Scientist: The target is an archaeal orotate phosphoribosyltransferase: MINPYENSIKNYVSIMLIQIKALKIKDESEDPFTYTSGNKGPIYVDNRKIISYPIFKNVIASFFAHILEFEIKEDITCIIGGETAGMSFAEHLADLLNKIYFYVRKQIKGYGIKSRLVGDLNMLKGKAVLIEDLITDGRSKISFIEGIRDNIECNHTLVVFDREQGGAAKLKKMGVTLHSLTTLKDTLKIGKEHNFFNSETYDYVQEYLQDPKSWSEKRNFEWFD

The starting nanobody, numbered sequentially along its chain: QVQLQESGGGLVQAGGSLRLSCAASGRTFSINTMGWFRQAPGKEREFVAAVEVDDGRTYNADSVKGRFTISRDNAKNTVSLQMNSLKPEDTAVYYCAANEGEESLRNEYDYWGQGTQVTVSS

Colleague: Everything we say about structures and binding comes from computed predictions, not measurements.

Scientist: What happens with S30I and N32K together, in the binder's CDR1?

Colleague: Predicted affinity falls. Ser30 rests against the target's Thr84, whereas isoleucine only grazes the target's Lys106. Asn32 hydrogen-bonds to that lysine, but Lys32 finds no lasting partner. Putting a positive charge near another may be unfavorable, though either swap could be responsible. The starting design remains the incumbent.

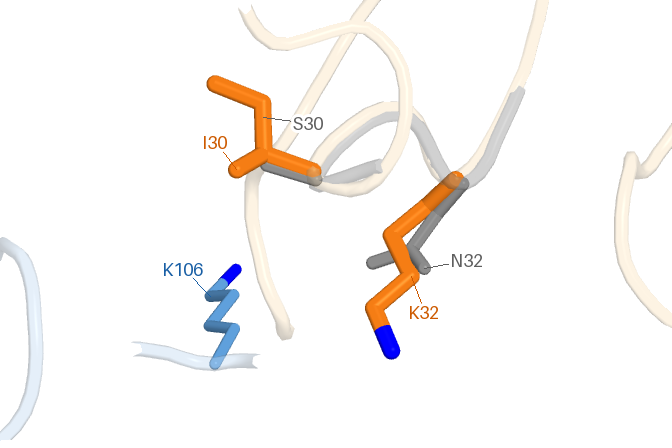
S30I and N32K near the target's Lys106, with the old binder laid onto the new pose; old side chains are gray, new ones orange and target residues blue. Each close-up shows one of several predicted models, with close polar atoms joined by dashes; some don't hold up in repeat predictions, and the text doesn't count them.

Scientist: And T28H, also in CDR1?

Colleague: That design is predicted to bind more tightly and becomes the incumbent. Neither threonine nor histidine holds a steady contact here, so the effect may be indirect. Elsewhere, the binder's Asp54 gains a salt bridge to the target's Lys106, while the binder's Tyr109 loses its hydrogen bond to the target's Thr36.

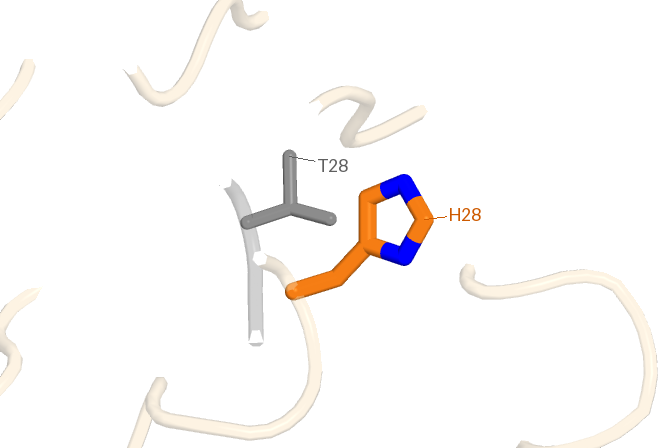
T28H, with no target residue close enough to draw.

Scientist: Keeping His28, what does S30D do?

Colleague: It lowers predicted affinity, so Ser30 stays. Serine now only brushes the target's Glu83, Thr84 and Lys106. Aspartate makes closer contact and hydrogen-bonds to the Thr84 backbone, but brings its negative charge beside Glu83. The pose shifts, and the binder's Glu102 and Glu103 lose some packing. Repulsion plausibly outweighs the new bond.

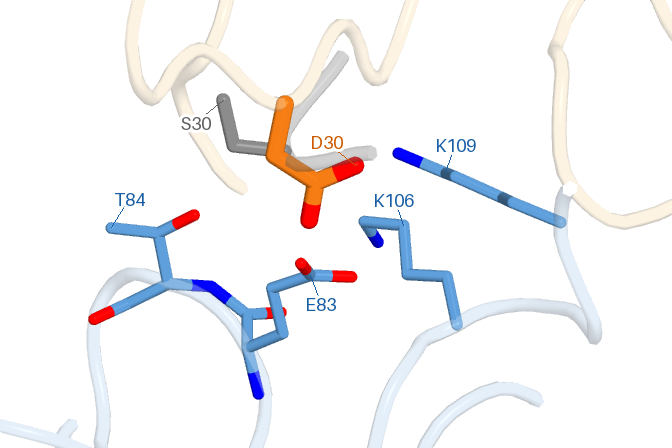
S30D with the target's Glu83, Thr84, Lys106 and Lys109.

Scientist: How about R57K in CDR2 with E103A in CDR3?

Colleague: Predicted affinity falls sharply, and the incumbent stands. Glu103 forms a salt bridge with the target's Arg163, hydrogen-bonds to the Val45 backbone and lies against Tyr44; alanine keeps none of this. The binder's Arg57 sits near the target's like-charged Arg139 and bonds to the Asp225 backbone, while lysine holds no contact. The pose shifts too. I suspect the lost glutamate most, but the swaps aren't separated.

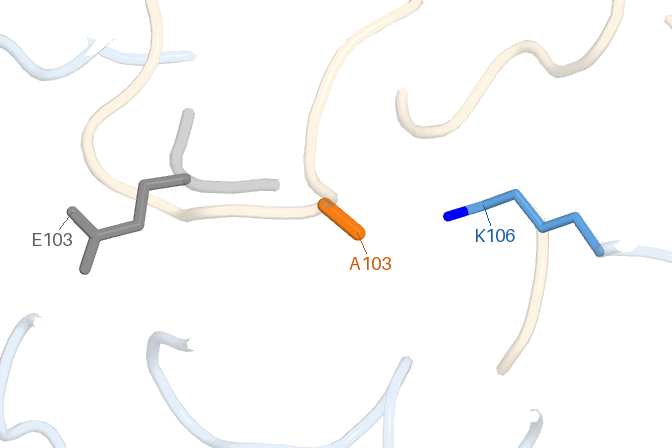
E103A and the target's Lys106, with the old binder laid onto the new pose.

Scientist: What about D54E in CDR2 with Y109L in CDR3?

Colleague: The design is predicted to bind much more weakly, so neither is kept. Asp54 pairs with the target's Lys106, and the binder's Tyr109 lightly touches the target's Thr36. Glutamate preserves the charge with a longer reach, but this variant has no reliable placement, so its contacts can't tell us what changes.

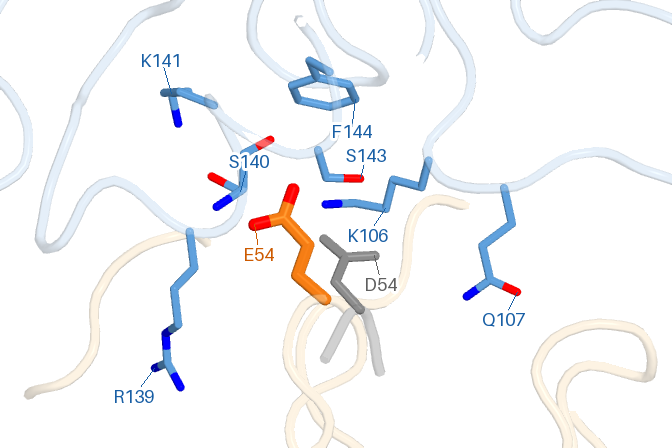
D54E, laid onto the earlier design's pose, with target residues including Lys106, Arg139 and Ser140.

Scientist: And R106K alone, in CDR3?

Colleague: Predicted affinity drops steeply, and arginine stays. Arg106 lies against the target's Thr34 and Thr36, pairs backbone to backbone with Thr34, and hydrogen-bonds to the backbone of Thr36 and Ser37. With lysine the binder sits differently, and this position makes only a backbone bond to Thr36. Arginine's broad, flat hydrogen-bonding group seems to matter beyond its charge.

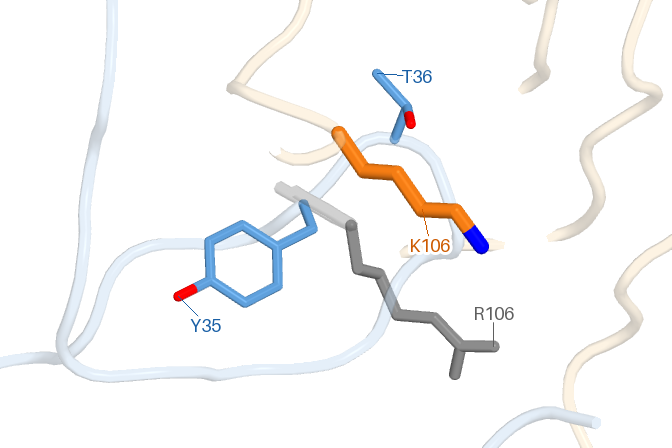
R106K with the target's Tyr35 and Thr36, the old binder laid onto the new pose.

Scientist: What comes of D54H with D110I in CDR3?

Colleague: A large fall in predicted affinity, leaving the incumbent in place. The binder's Asp54 and Asp110 form salt bridges with the target's Lys106 and Arg48, respectively, and neither replacement is negatively charged. That is a plausible cause, but the variant's position on the target is too uncertain to confirm it.

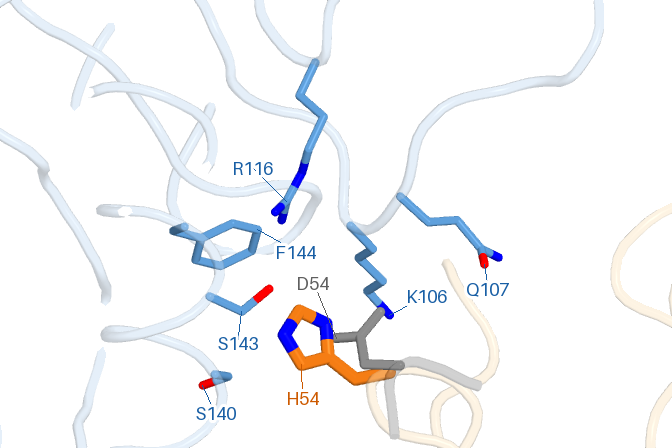
D54H with target residues including Lys106, Gln107 and Ser140.

Scientist: How does E100V fare, in CDR3?

Colleague: It is predicted to bind far more weakly and is dropped. Glutamate and valine both just skim the target's Arg48, so the contacts don't explain it. Glu100 does bridge to that arginine in the starting design, so perhaps a negative charge nearby still helps.

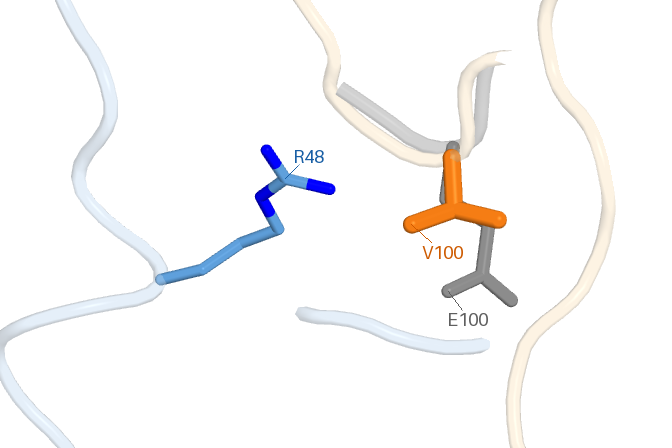
E100V beside the target's Arg48.

Scientist: Suppose we combine S30N with Y59L in CDR2?

Colleague: Predicted affinity falls a long way, and the incumbent holds. Asn30 makes more contact than serine, bonding to the target's Glu83 backbone and resting against Lys106. But the binder's Tyr59 covers the target's Thr36 and Ser37, while leucine reaches only Ser37. Losing the ring may be costly, and new contacts elsewhere, including a salt bridge from the binder's Arg57 to the target's Asp137, don't compensate.

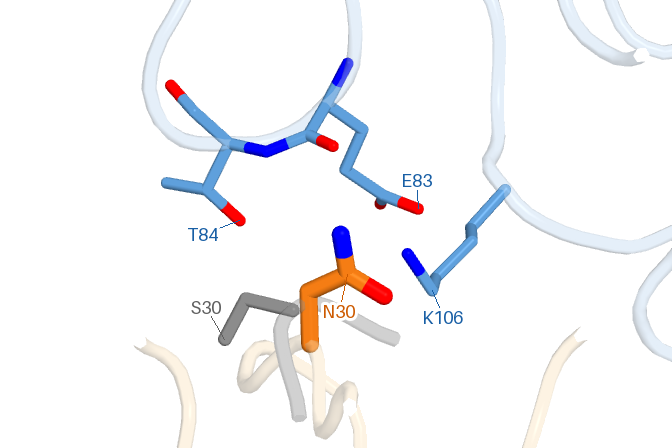
S30N with the target's Glu83, Thr84 and Lys106.

Scientist: What about D110Q by itself?

Colleague: Much weaker binding is predicted, so Asp110 stays. Its salt bridge to the target's Arg48 disappears, glutamine finds no stable partner, and the binder adopts another pose. As a lone swap, this is better evidence that the charge pair helps position CDR3.

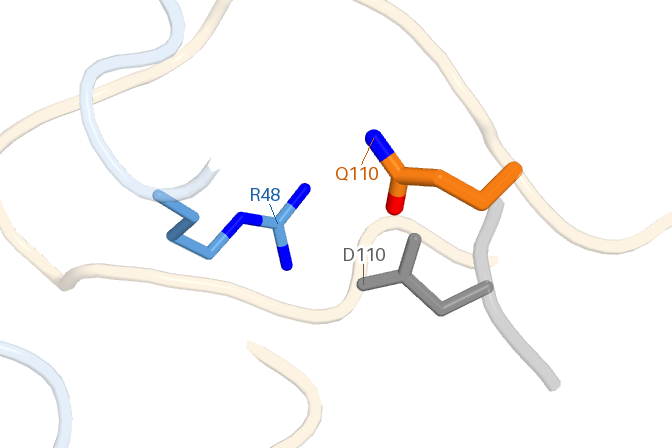
D110Q and the target's Arg48.

Scientist: And N32Y in CDR1 with S104T in CDR3?

Colleague: Predicted affinity rises, making this the incumbent. Tyr32 trades asparagine's hydrogen bond to the target's Lys106 for packing against Lys106 and Ser140; a ring can suit lysine's long hydrocarbon stem. Thr104 keeps serine's backbone bonds to the target's Thr36. The binder's Glu102 also gains a bond to the target's Thr136 backbone, although it and the binder's Asp55 now sit near target acids. Tyrosine makes the more visible change, but the gain belongs to the pair.

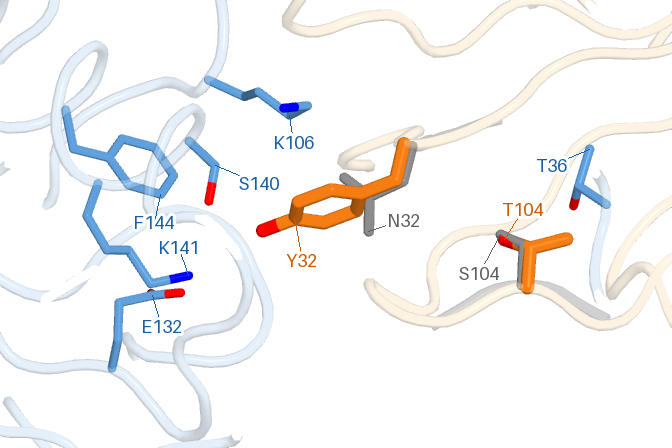
N32Y and S104T with target residues including Thr36, Lys106 and Ser140.

Scientist: From there, what do Y32M and E102T in CDR3 do?

Colleague: They cut predicted affinity heavily, and both are discarded. Methionine keeps the target's Lys106 but loses Ser140. Glu102, despite lying near the target's Glu132 and Asp133, forms a salt bridge with Lys141, hydrogen-bonds to Thr136 and touches Leu134. The short, neutral threonine retains only Leu134. The binder's Asp54 also loses its salt bridge, so the cost may be spread across several positions.

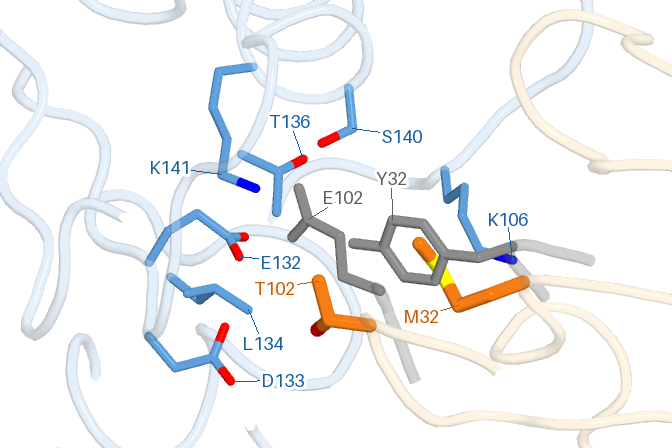
E102T and Y32M with target residues including Lys106, Leu134, Thr136 and Lys141.

Scientist: How about D54L with Y59T?

Colleague: This design is predicted to bind much more weakly than the incumbent, which stays. Leu54 still fits against the target's Lys106 and Ser140 but cannot form aspartate's salt bridge. Thr59 touches the target's Ser37 but loses Thr36. Either the missing charge or the missing ring could account for it.

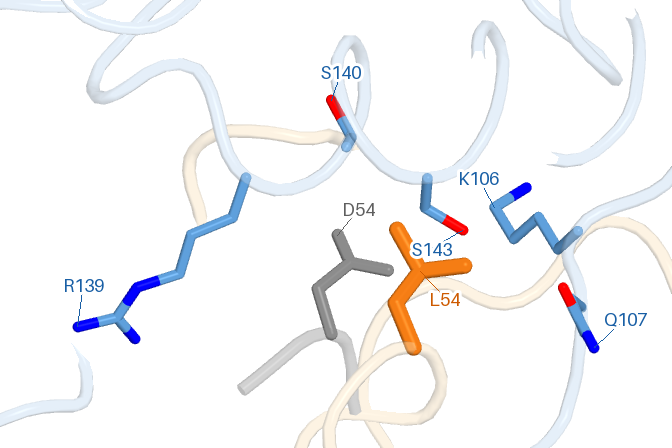
D54L with target residues including Lys106, Arg139 and Ser140.

Scientist: And Y32M paired with L105I in CDR3?

Colleague: Predicted affinity falls markedly, so neither carries forward. Leu105 nestles among the target's aromatic Phe33, Tyr35 and Tyr44. Isoleucine, equally hydrophobic but branched nearer the backbone, misses Tyr35. Met32 again loses the target's Ser140, as does the binder's Asp54. Shape may matter at both positions, though their effects can't be separated.

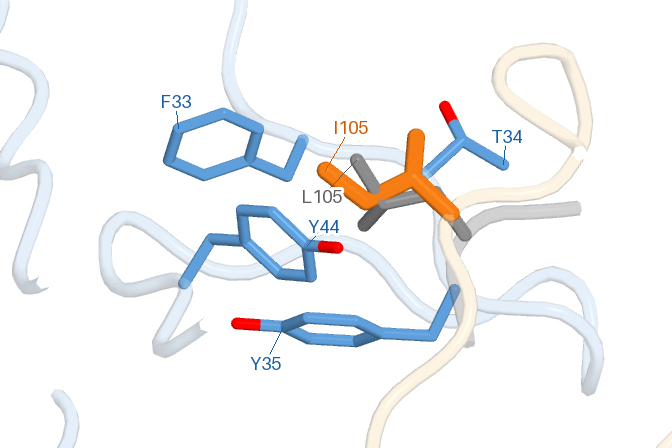
L105I with the target's Phe33, Thr34, Tyr35 and Tyr44.

Scientist: What happens with S30L and Y59F?

Colleague: Far weaker binding is predicted, and the incumbent is unchanged. Ser30 now bonds to the target's Glu83 backbone and touches Lys106; leucine gives that up to lean on Glu83 and Thr84. The binder's Tyr32 and Asp54 both lose the target's Ser140. Phe59 preserves tyrosine's contacts with the target's Thr36 and Ser37, which points toward bulk at position 30, without clearing the missing hydroxyl.

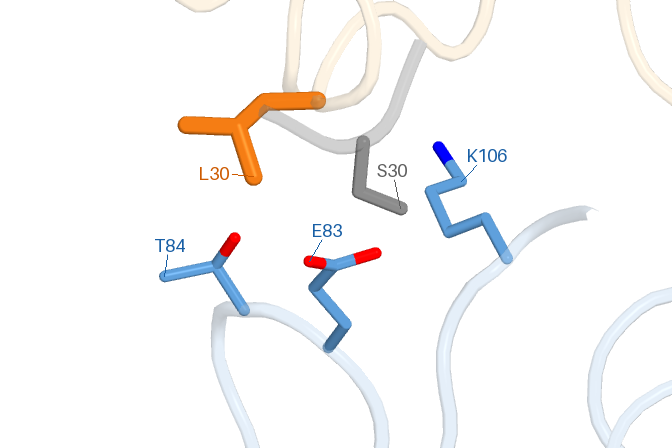
S30L with the target's Glu83, Thr84 and Lys106.

Scientist: What about F29L with S30G, both in CDR1?

Colleague: The pair is predicted to bind more tightly and gives us a new incumbent. Leu29 keeps phenylalanine's contact with the target's Lys109 and adds a backbone hydrogen bond to Glu83. Gly30 gives up serine's contacts but bonds through its backbone to the target's Thr84. The binder's His28 now hydrogen-bonds to the target's Glu83 and rests against Met87. Smaller side chains may let the loop settle closer, though neither swap is isolated.

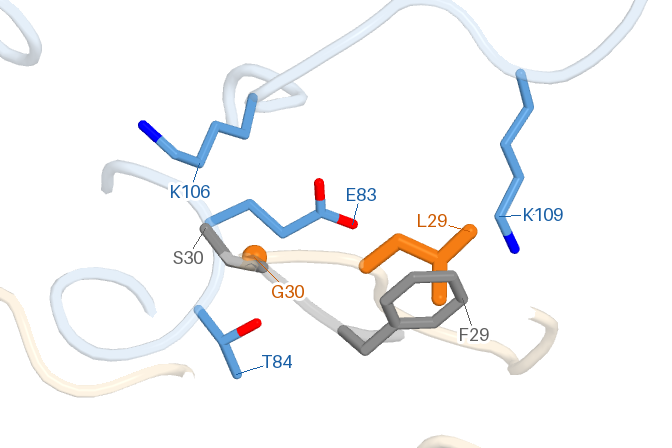
F29L and S30G with the target's Glu83, Thr84, Lys106 and Lys109.

Scientist: And L29T with Y59S on that design?

Colleague: Predicted affinity falls, so the incumbent stays. Thr29 hydrogen-bonds to the target's Lys109 but loses leucine's packing there and the backbone bond to Glu83, and the binder's His28 lets go of Glu83 too. Ser59 replaces the ring's contacts with a bond to the target's Thr36 backbone. The new polar bonds apparently don't repay what is lost.

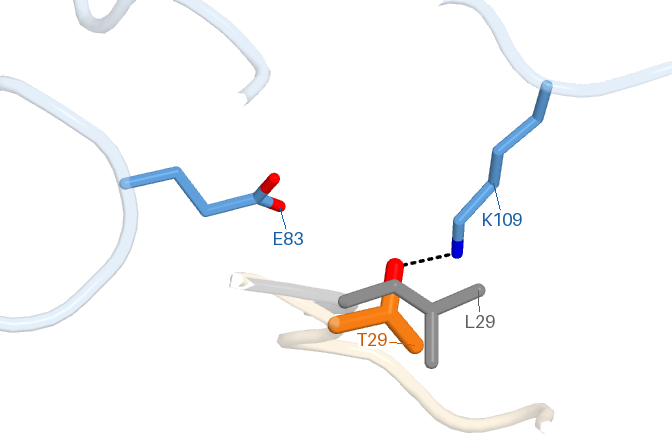
L29T with the target's Glu83 and Lys109.

Scientist: Which design comes out best overall?

Colleague: The one carrying T28H, F29L, S30G, N32Y and S104T. It is predicted to bind far more tightly than the start, with a confidently modelled interface: QVQLQESGGGLVQAGGSLRLSCAASGRHLGIYTMGWFRQAPGKEREFVAAVEVDDGRTYNADSVKGRFTISRDNAKNTVSLQMNSLKPEDTAVYYCAANEGEETLRNEYDYWGQGTQVTVSS

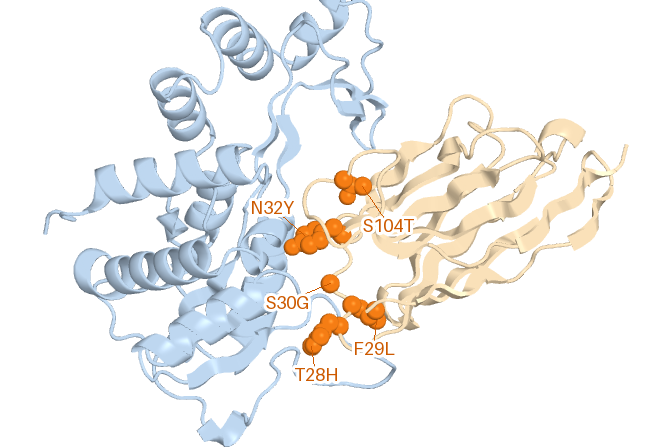
The final complex, with the target pale blue, the binder pale orange and side chains that differ from the start as orange spheres.

Scientist: So what does this target want from a binder?

Colleague: The predictions favor acids facing its positive residues: the binder's Asp110 at Arg48, Glu103 at Arg163, Glu102 at Lys141, Asp54 at Lys106 and Asp55 at Arg139. They also favor the binder's Arg106 and Thr104 hydrogen-bonding along the target's Thr34 to Ser37 stretch, Tyr59 covering Thr36 and Ser37, and Leu105 in the aromatic patch.

In the binder's CDR1, they favor histidine at 28, leucine at 29 and glycine at 30 by the target's Glu83 and Thr84, with tyrosine at 32 against Lys106 and Ser140.

They disfavor an acid or a bulky residue at binder position 30, a smaller side chain at 59, and removing the acids at 54, 100, 102, 103 or 110. Even lysine for Arg106 is costly. The lone swaps at 28, 30, 100, 106 and 110 give the clearest evidence; preferences drawn from paired swaps are less certain.